Q: The target is a protein-tyrosine-phosphatase from Gammaproteobacteria.

Target sequence: MPSGRPSVLFVCLGNICRSPTAEAVFRQKAKDAGLSCKIDSAGTHGYHIGKAPDKRSQEVGKARGYNFKGIQCRRVAKEDFTTFDYILAMDASNLDNLKAKAEEKYPDKTFTNMHLFLDFAESETKEVPDPYYGGRKGFELVLDLIEQASDGLIAHIRQQAR

Starting minibinder sequence: QKLTPEEKERILHQLIRIGRTVARQAKKEGITDEDEILEVFKKEAVKQSKLLTERERNALALVLNSGIKFKGDAEALTNKAIELILNL

Computed backbone of the complex, before any changes:
């Protein structure tokens, strides 16, 4: 009887726009689906460590009812590779960096828990674009893609937990 | 130079993105020469920096054309460029 809670880590470059949004969205959707998960987010780079999610990400997410309270930027840690069942990169650059870090920190181990987040979406787009330099439309697009991928991930996790 | 903290943050975010793109390209193409890495980095900076302001682009160009010295790969170059931006 596998009774362990599924664990999900969302990863982008800075952990201020995309992955905090994914954390907030997935947390709400998992709660609504009655799915108990360990959920976190992190960045492949530490420039923004300690900062709250980008105000623009928070604005569009809060308008749809998502809660960003308590989310602070952190960098991906060595322990994340062995802690999380799902490590979900926002784009290919994030994924490549994660794989390189895993190889560096665990040269004798093969990990199969790292995926593109949008692999769980029905989207033609396979990467969540970095909205940092754009306007509101970019932040809304990010949110739309994250919602789609979150729904698919929940369905996947439930299917695996049978 | 008189970059605001916000401008520095925006440039640094851009530098990290450029560095990640260059690292992928260098690995794919087998580029290990530091001068070649710098030239690829400069070309990528032009492609990726359209949404920076003119002031921010000028600062980035200043750093990349400064005779920047680094040892190693695109990550090393990225880190050195960040250091120089922070000191402007």
């Amino acid at each position: 009887m596998p009774s362990g809670r599924p664990s999900v880590l969302f990863v982008c470059l800075g952990n201020i726009c995309r992955s905090p949004t994914a954390e907030a969205v997935f947390r709400q959707k998992a709660k609504d689906a009655g799915l108990s998960c360990k959920i976190d987010s992190a960045g492949t780079h530490g420039y923004h460590i300690g900062k709250a999610p980008d105000k623009r990400s928070q604005e569009v997410g809060k308008a749809r009812g998502y809660n960003f309270k308590g989310i602070q930027c952190r960098r991906v840690a060595k322990e994340d590779f062995t802690t999380f069942d799902y490590i979900l990169a926002m784009d290919a650059s994030n994924l490549d960096n994660l794989k390189a870090k895993a190889e560096e920190k665990y040269p004798d181990k093969t990990f199969t828990n790292m995926h593109l987040f949008l692999d769980f979406a029905e989207s033609e787009t396979k990467e969540v674009p970095d909205p940092y330099y754009g306007g509101r439309k970019g932040f809304e697009l990010v949110l739309d893609l994250i919602e789609q991928a979150s729904d698919g991930l929940i369905a996947h996790i439930r299917q695996q937990a049978r | 130079q008189k970059l605001t903290p916000e401008e520095k943050e925006r440039i640094l975010h851009q530098l990290i993105r450029i560095g990640r793109t260059v690292a992928r390209q260098a690995k794919k193409e087998g580029i290990t020469d530091e001068d070649e890495i710098l030239e690829v980095f400069k070309k990528e900076a032009v492609k990726q920096s359209k949404l920076l302001t003119e002031r921010e682009r000028n600062a980035l160009a200043l750093v990349l054309n400064s005779g920047i010295k680094f040892k190693g790969d695109a990550e090393a170059l990225t880190n050195k460029a960040i250091e120089l931006i922070l000191n402007l």

All structures and binding outcomes here are computed predictions, not laboratory measurements.

The first step is E9F, in the binder's helix 1. The glutamate rests against target Y47 and H48, hydrogen-bonds to H48 and forms a salt bridge with K51. How does phenylalanine compare?

A: It is inferior by the score, so the start remains the working design. The variant cannot be placed reliably on the target. Phenylalanine offers neither a charge nor a hydrogen-bonding group, which probably matters beside these polar neighbours.

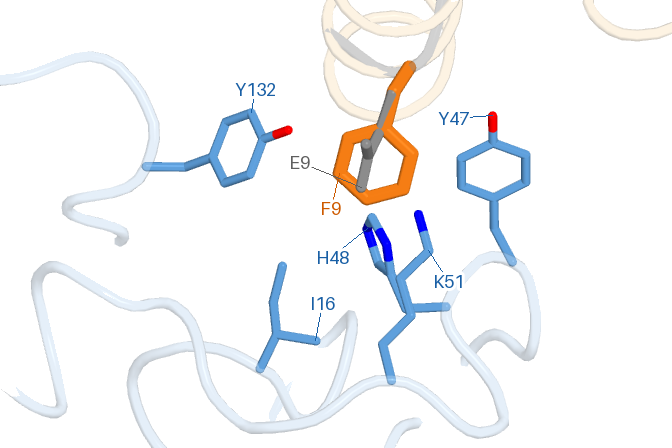
E9F laid onto the earlier design's pose, with the old side chain gray, the new one orange, and target Y47, H48 and K51 blue. Dashes in these pictures mark polar contacts in a single prediction; some don't hold up in repeat predictions, and the text doesn't count them.

Q: What about K8R with E9D? Binder K8, also in helix 1, has no lasting contact with the target, while E9 reaches target Y47, H48 and K51.

A: The pair is about level by the score and is not kept. R8 finds no steady partner either. D9 holds the salt bridge to target K51 but loses Y47 and H48, and binder R24 stops leaning on target D96. Keeping the negative charge may be enough in this setting.

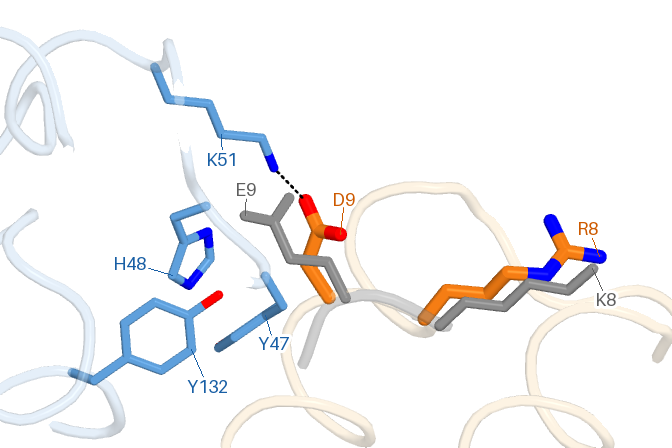
E9D and K8R, with target Y47, H48, K51 and Y132.

Q: Next is L12V, which shortens a helix 1 leucine lying against target Y47. What happens?

A: By the score it is far superior, and it becomes the working design. V12 still touches Y47, which now also hydrogen-bonds to binder E9 and meets binder I82. Binder E75 gains a salt bridge with target R75, while E9 leaves target H48 and binder R17 leaves target L13. The smaller side chain plausibly lets helices 1 and 4 settle together around the tyrosine.

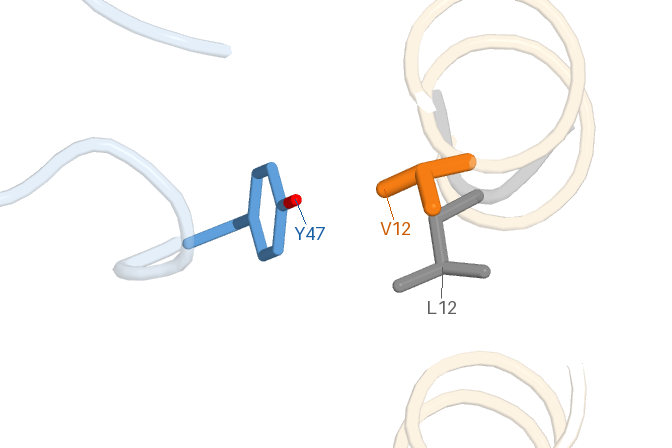
L12V beside target Y47.

Q: Binder E9 now touches and hydrogen-bonds to target Y47. Its neighbour R10 lies along target Y132 and Y133, with a backbone hydrogen bond to the latter. What do E9F and R10W do together?

A: They are far inferior by the score and are dropped. No dependable bound arrangement emerges. Large rings in place of flexible, charged side chains may crowd the target's tyrosines, though the share due to R10W is unknown.

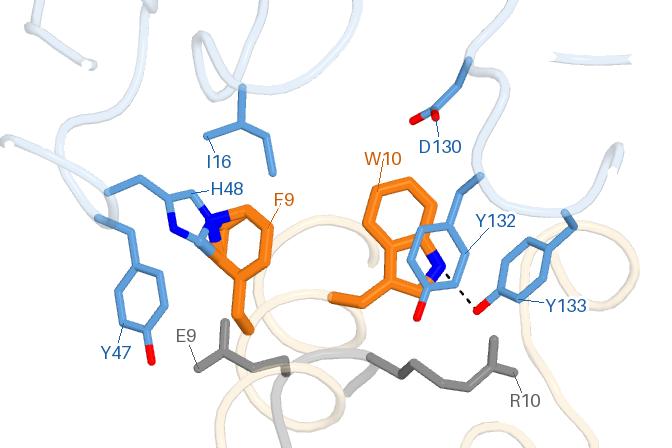
E9F and R10W, with target Y47, H48, Y132 and Y133.

Q: In helix 4, binder E75 has that salt bridge with target R75. How does E75Q fare?

A: The score rates it far inferior, so glutamate stays. The prediction leaves the binder's placement uncertain. Glutamine is nearly the same size as glutamate but neutral, which suggests that the charge itself helps anchor helix 4.

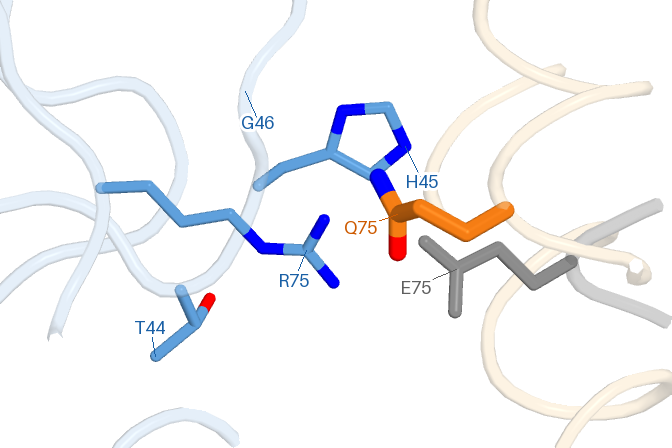
E75Q near target T44, H45 and R75.

Q: The next step combines V12L and I16V in helix 1. V12 touches target Y47, and binder I16 sits against target L13, H45 and Y47. What is the result?

A: This variant is inferior by the score and is set aside. L12 still meets Y47, but V16 reaches only L13 and H45. Y47 also loses its hydrogen bond to binder E9 and its contact with binder I82. Both arrived with L12V, so restoring leucine may be responsible, although the shorter V16 could contribute.

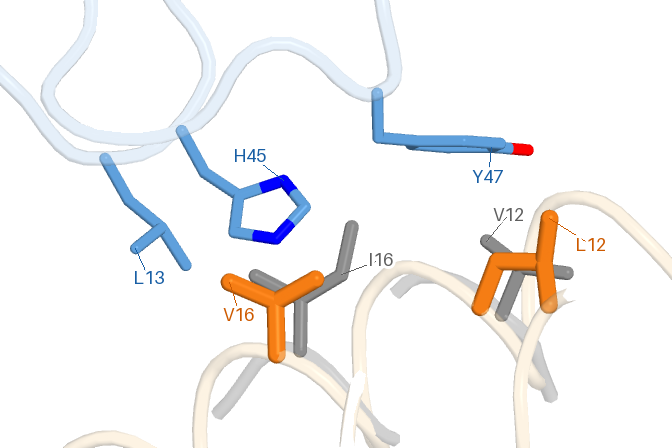
I16V and V12L, with target L13, H45 and Y47.

Q: What of H13I with T78Y? Binder H13, in helix 1, hydrogen-bonds to target D130 and nestles against Y132 and Y133. Binder T78, in helix 4, only grazes target H45.

A: Together they are far inferior by the score, and neither is kept. The modelled complex is too uncertain to read contacts from. Isoleucine cannot hydrogen-bond to D130, and tyrosine may be too bulky at position 78; either could explain the decline.

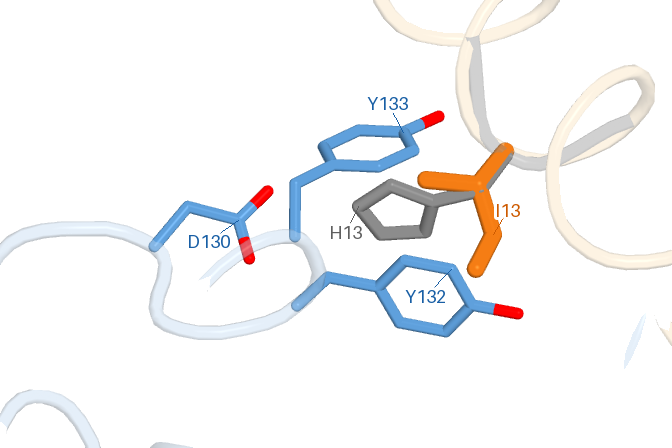
H13I laid onto the earlier design's pose, with target D130, Y132 and Y133.

Q: And T78L alone, at that same glancing contact with target H45?

A: Leucine is inferior by the score, so threonine remains. L78 hardly reaches H45 either. Elsewhere, binder R24 trades its salt bridge with target D96 for a hydrogen bond to S93. The extra hydrophobic bulk seems to buy nothing, but the local contacts do not explain the loss.

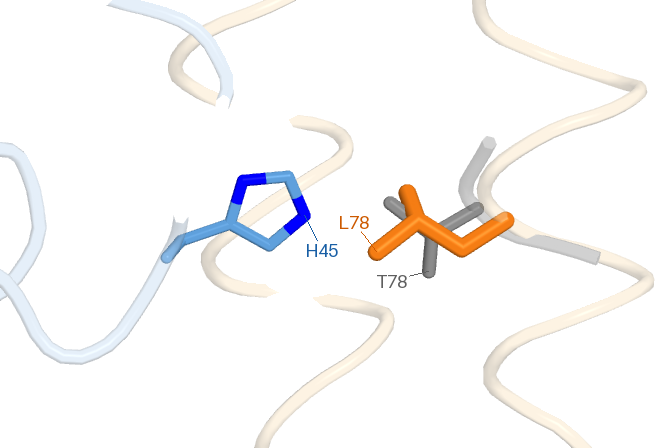
T78L beside target H45.

Q: Binder R17, in helix 1, forms a salt bridge with target D130. Does R17K change anything?

A: By the score the two are about equal, and the working design keeps arginine. K17 makes the same salt bridge, so either positive side chain appears to serve.

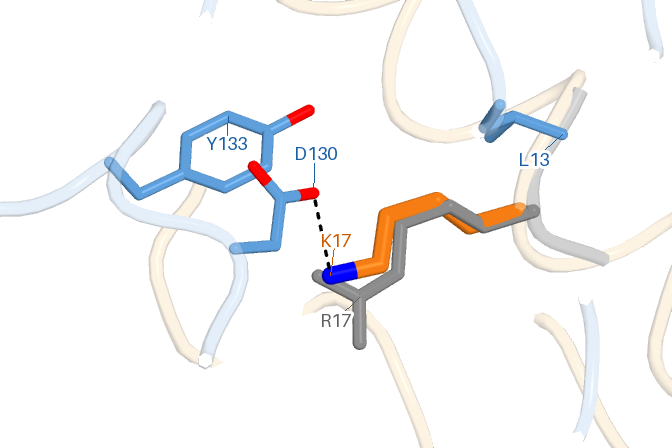
R17K, with target L13, D130 and Y133.

Q: Then comes I16M, where the binder's isoleucine contacts target L13, H45 and Y47. How does methionine do?

A: It is far superior by the score and joins the working design. M16 touches the same target residues, so no new partner accounts for the gain. Its longer, unbranched, more flexible chain may simply fit the space between them better.

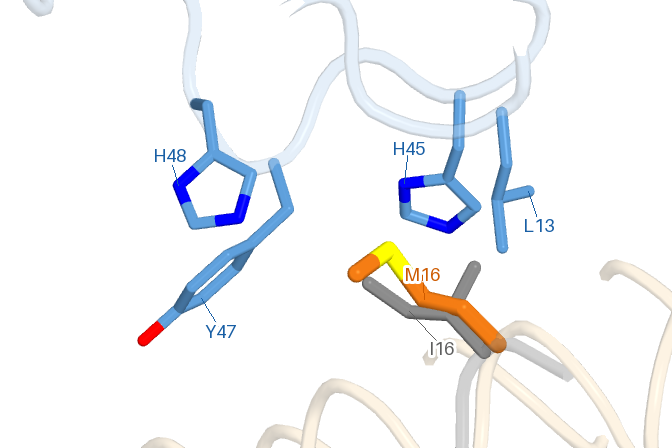
I16M among target L13, H45, Y47 and H48.

Q: Suppose M16I is paired with R20E, a turn further along helix 1. M16 lies against target L13, H45 and Y47. R20 hydrogen-bonds to the side chain and backbone of target T44, touches T44 and N97, and sits near the target's likewise positive R75. What follows?

A: The combination is inferior by the score and is not carried forward. Binder I16 keeps the same partners, while E20 touches target L13 and hydrogen-bonds to T44 and S93. Binder R10 and R17 pick up target Y132 and L13, respectively. Given the previous step, losing methionine is the likely cost, and it may mask the effect of E20.

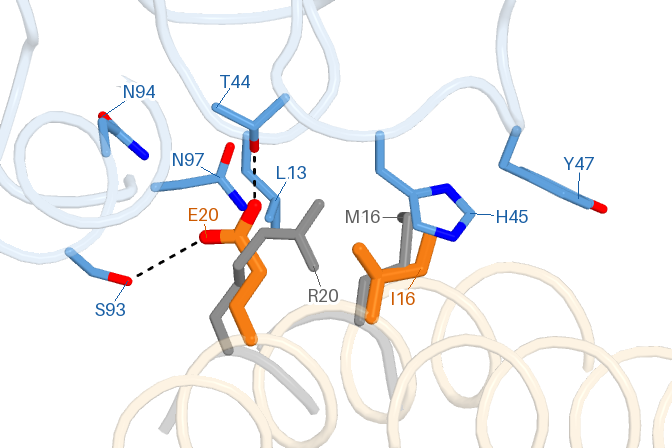
R20E and M16I, with target L13, T44, H45, Y47 and S93.

Q: Binder R24, also in helix 1, leans on target S93 and D96 and forms a salt bridge with D96. What does R24T do?

A: It leaves the score essentially unchanged, and arginine stays. T24 just brushes D96, and binder R20 loses a hydrogen bond to target T44. The salt bridge at position 24 therefore seems to add little to predicted binding.

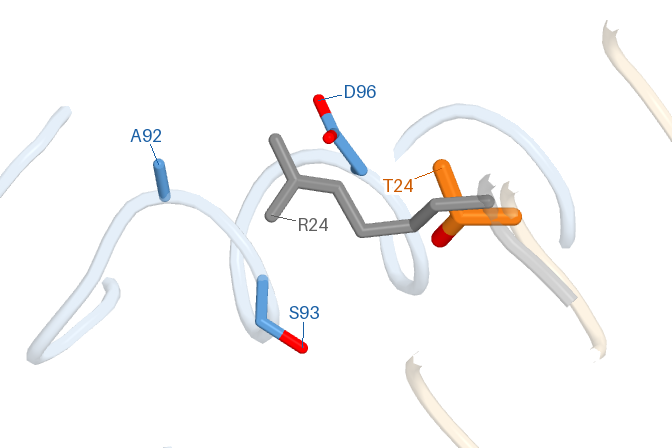
R24T near target A92, S93 and D96.

Q: Now take H13Y with R20E. Binder H13 hydrogen-bonds to target D130 and touches Y132 and Y133, while binder R20 engages target T44 and N97, close to R75. How does this pair compare?

A: It is superior by the score, and both substitutions enter the working design. Y13 keeps the histidine's contacts and extends to target L13 and H48. E20 rests on target L13, S93 and N97 and hydrogen-bonds to T44, S93 and N94. Binder M16, R17 and K27 gain contacts with target H48, L13 and A100, respectively.

The larger ring probably fills more space while preserving the bond to D130. Glutamate may suit the target's hydrogen-bond donors and relieve repulsion from R75, although it lies near the negative target D91. Neither substitution is seen alone, so neither can take the credit.

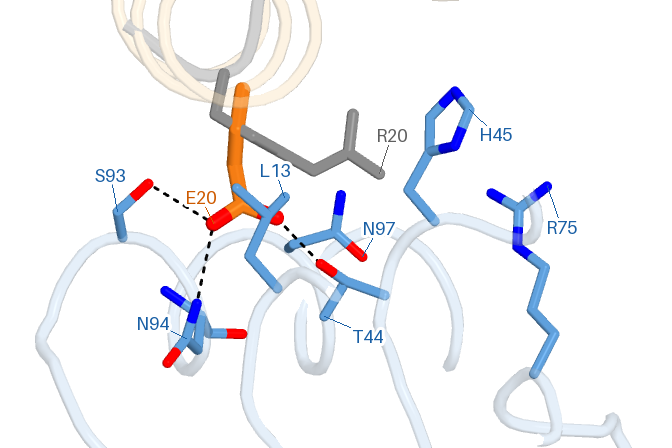
R20E, with target L13, T44, R75, S93, N94 and N97.

Q: What about V12M with Y13S? Binder V12 touches target Y47, and Y13 spans target L13, H48, D130, Y132 and Y133, hydrogen-bonding to D130.

A: The score puts this variant down as far inferior, and it is discarded. M12 touches Y47 and H48, while S13 retains only the D130 hydrogen bond and contact with Y132. Binder E9 shifts from target Y47 to Y132 and a salt bridge with R56, near the like-charged D54. Binder Q14 loses its backbone hydrogen bond to target Y133. Losing the ring and enlarging position 12 may both unsettle helix 1, and the D130 bond apparently cannot compensate.

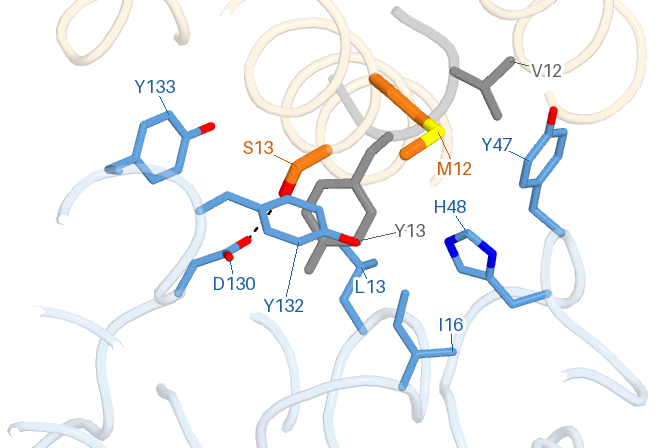
Y13S and V12M, with target Y47, H48, D130, Y132 and Y133.

Q: In helix 2, binder L51 sits against target Y133. How does L51Y turn out?

A: It is roughly tied by the score, so leucine is retained. Y51 meets the same tyrosine, suggesting that an aliphatic or an aromatic side chain can supply this contact.

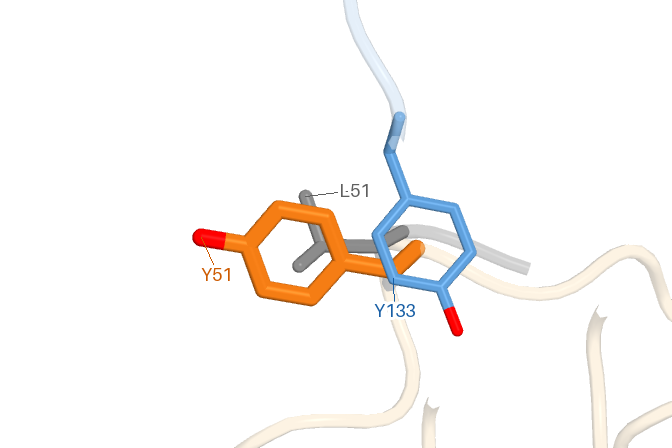
L51Y beside target Y133.

Q: Binder N79, in helix 4, hydrogen-bonds to target H45. What about N79D?

A: The score is much the same, and the substitution is not adopted. D79 keeps the hydrogen bond, probably because aspartate presents an oxygen at a similar reach.

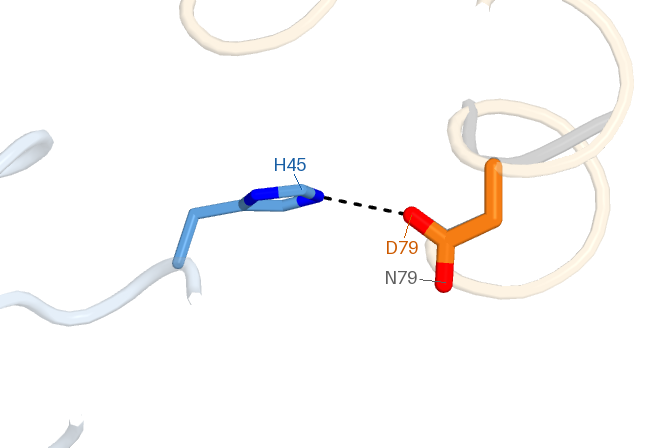
N79D beside target H45.

Q: Which design is best overall?

A: The working design carrying L12V, H13Y, I16M and R20E. It is far superior to the start by the score, and its interface is predicted with confidence.

Final sequence: QKLTPEEKERIVYQLMRIGETVARQAKKEGITDEDEILEVFKKEAVKQSKLLTERERNALALVLNSGIKFKGDAEALTNKAIELILNL

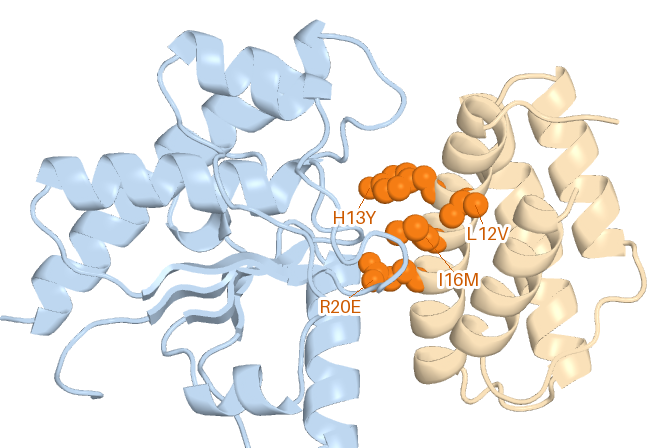
The whole final complex, with the target pale blue, the binder pale orange and the side chains that differ from the start as orange spheres.

Q: What does this target want from a binder?

A: The predictions favor an interface carried by helix 1 and braced by helix 4. Around target Y47, they favor a small valine at binder position 12, a flexible methionine at 16 and a hydrogen-bonding glutamate at 9, with binder I82 alongside. They also favor a negative charge at binder position 75, facing target R75. Tyrosine at 13 and glutamate at 20 are favored as a pair, the ring reaching target D130, Y132 and Y133, and the acid bonding to target T44, S93 and N94.

Binder positions 17, 24, 51 and 79 tolerate the substitutions tried. The predictions argue against phenylalanine at 9, leucine at 12 or 78, isoleucine at 16 and neutral glutamine at 75. Removing the ring at 13 also looks unfavorable, though that evidence comes only from paired substitutions.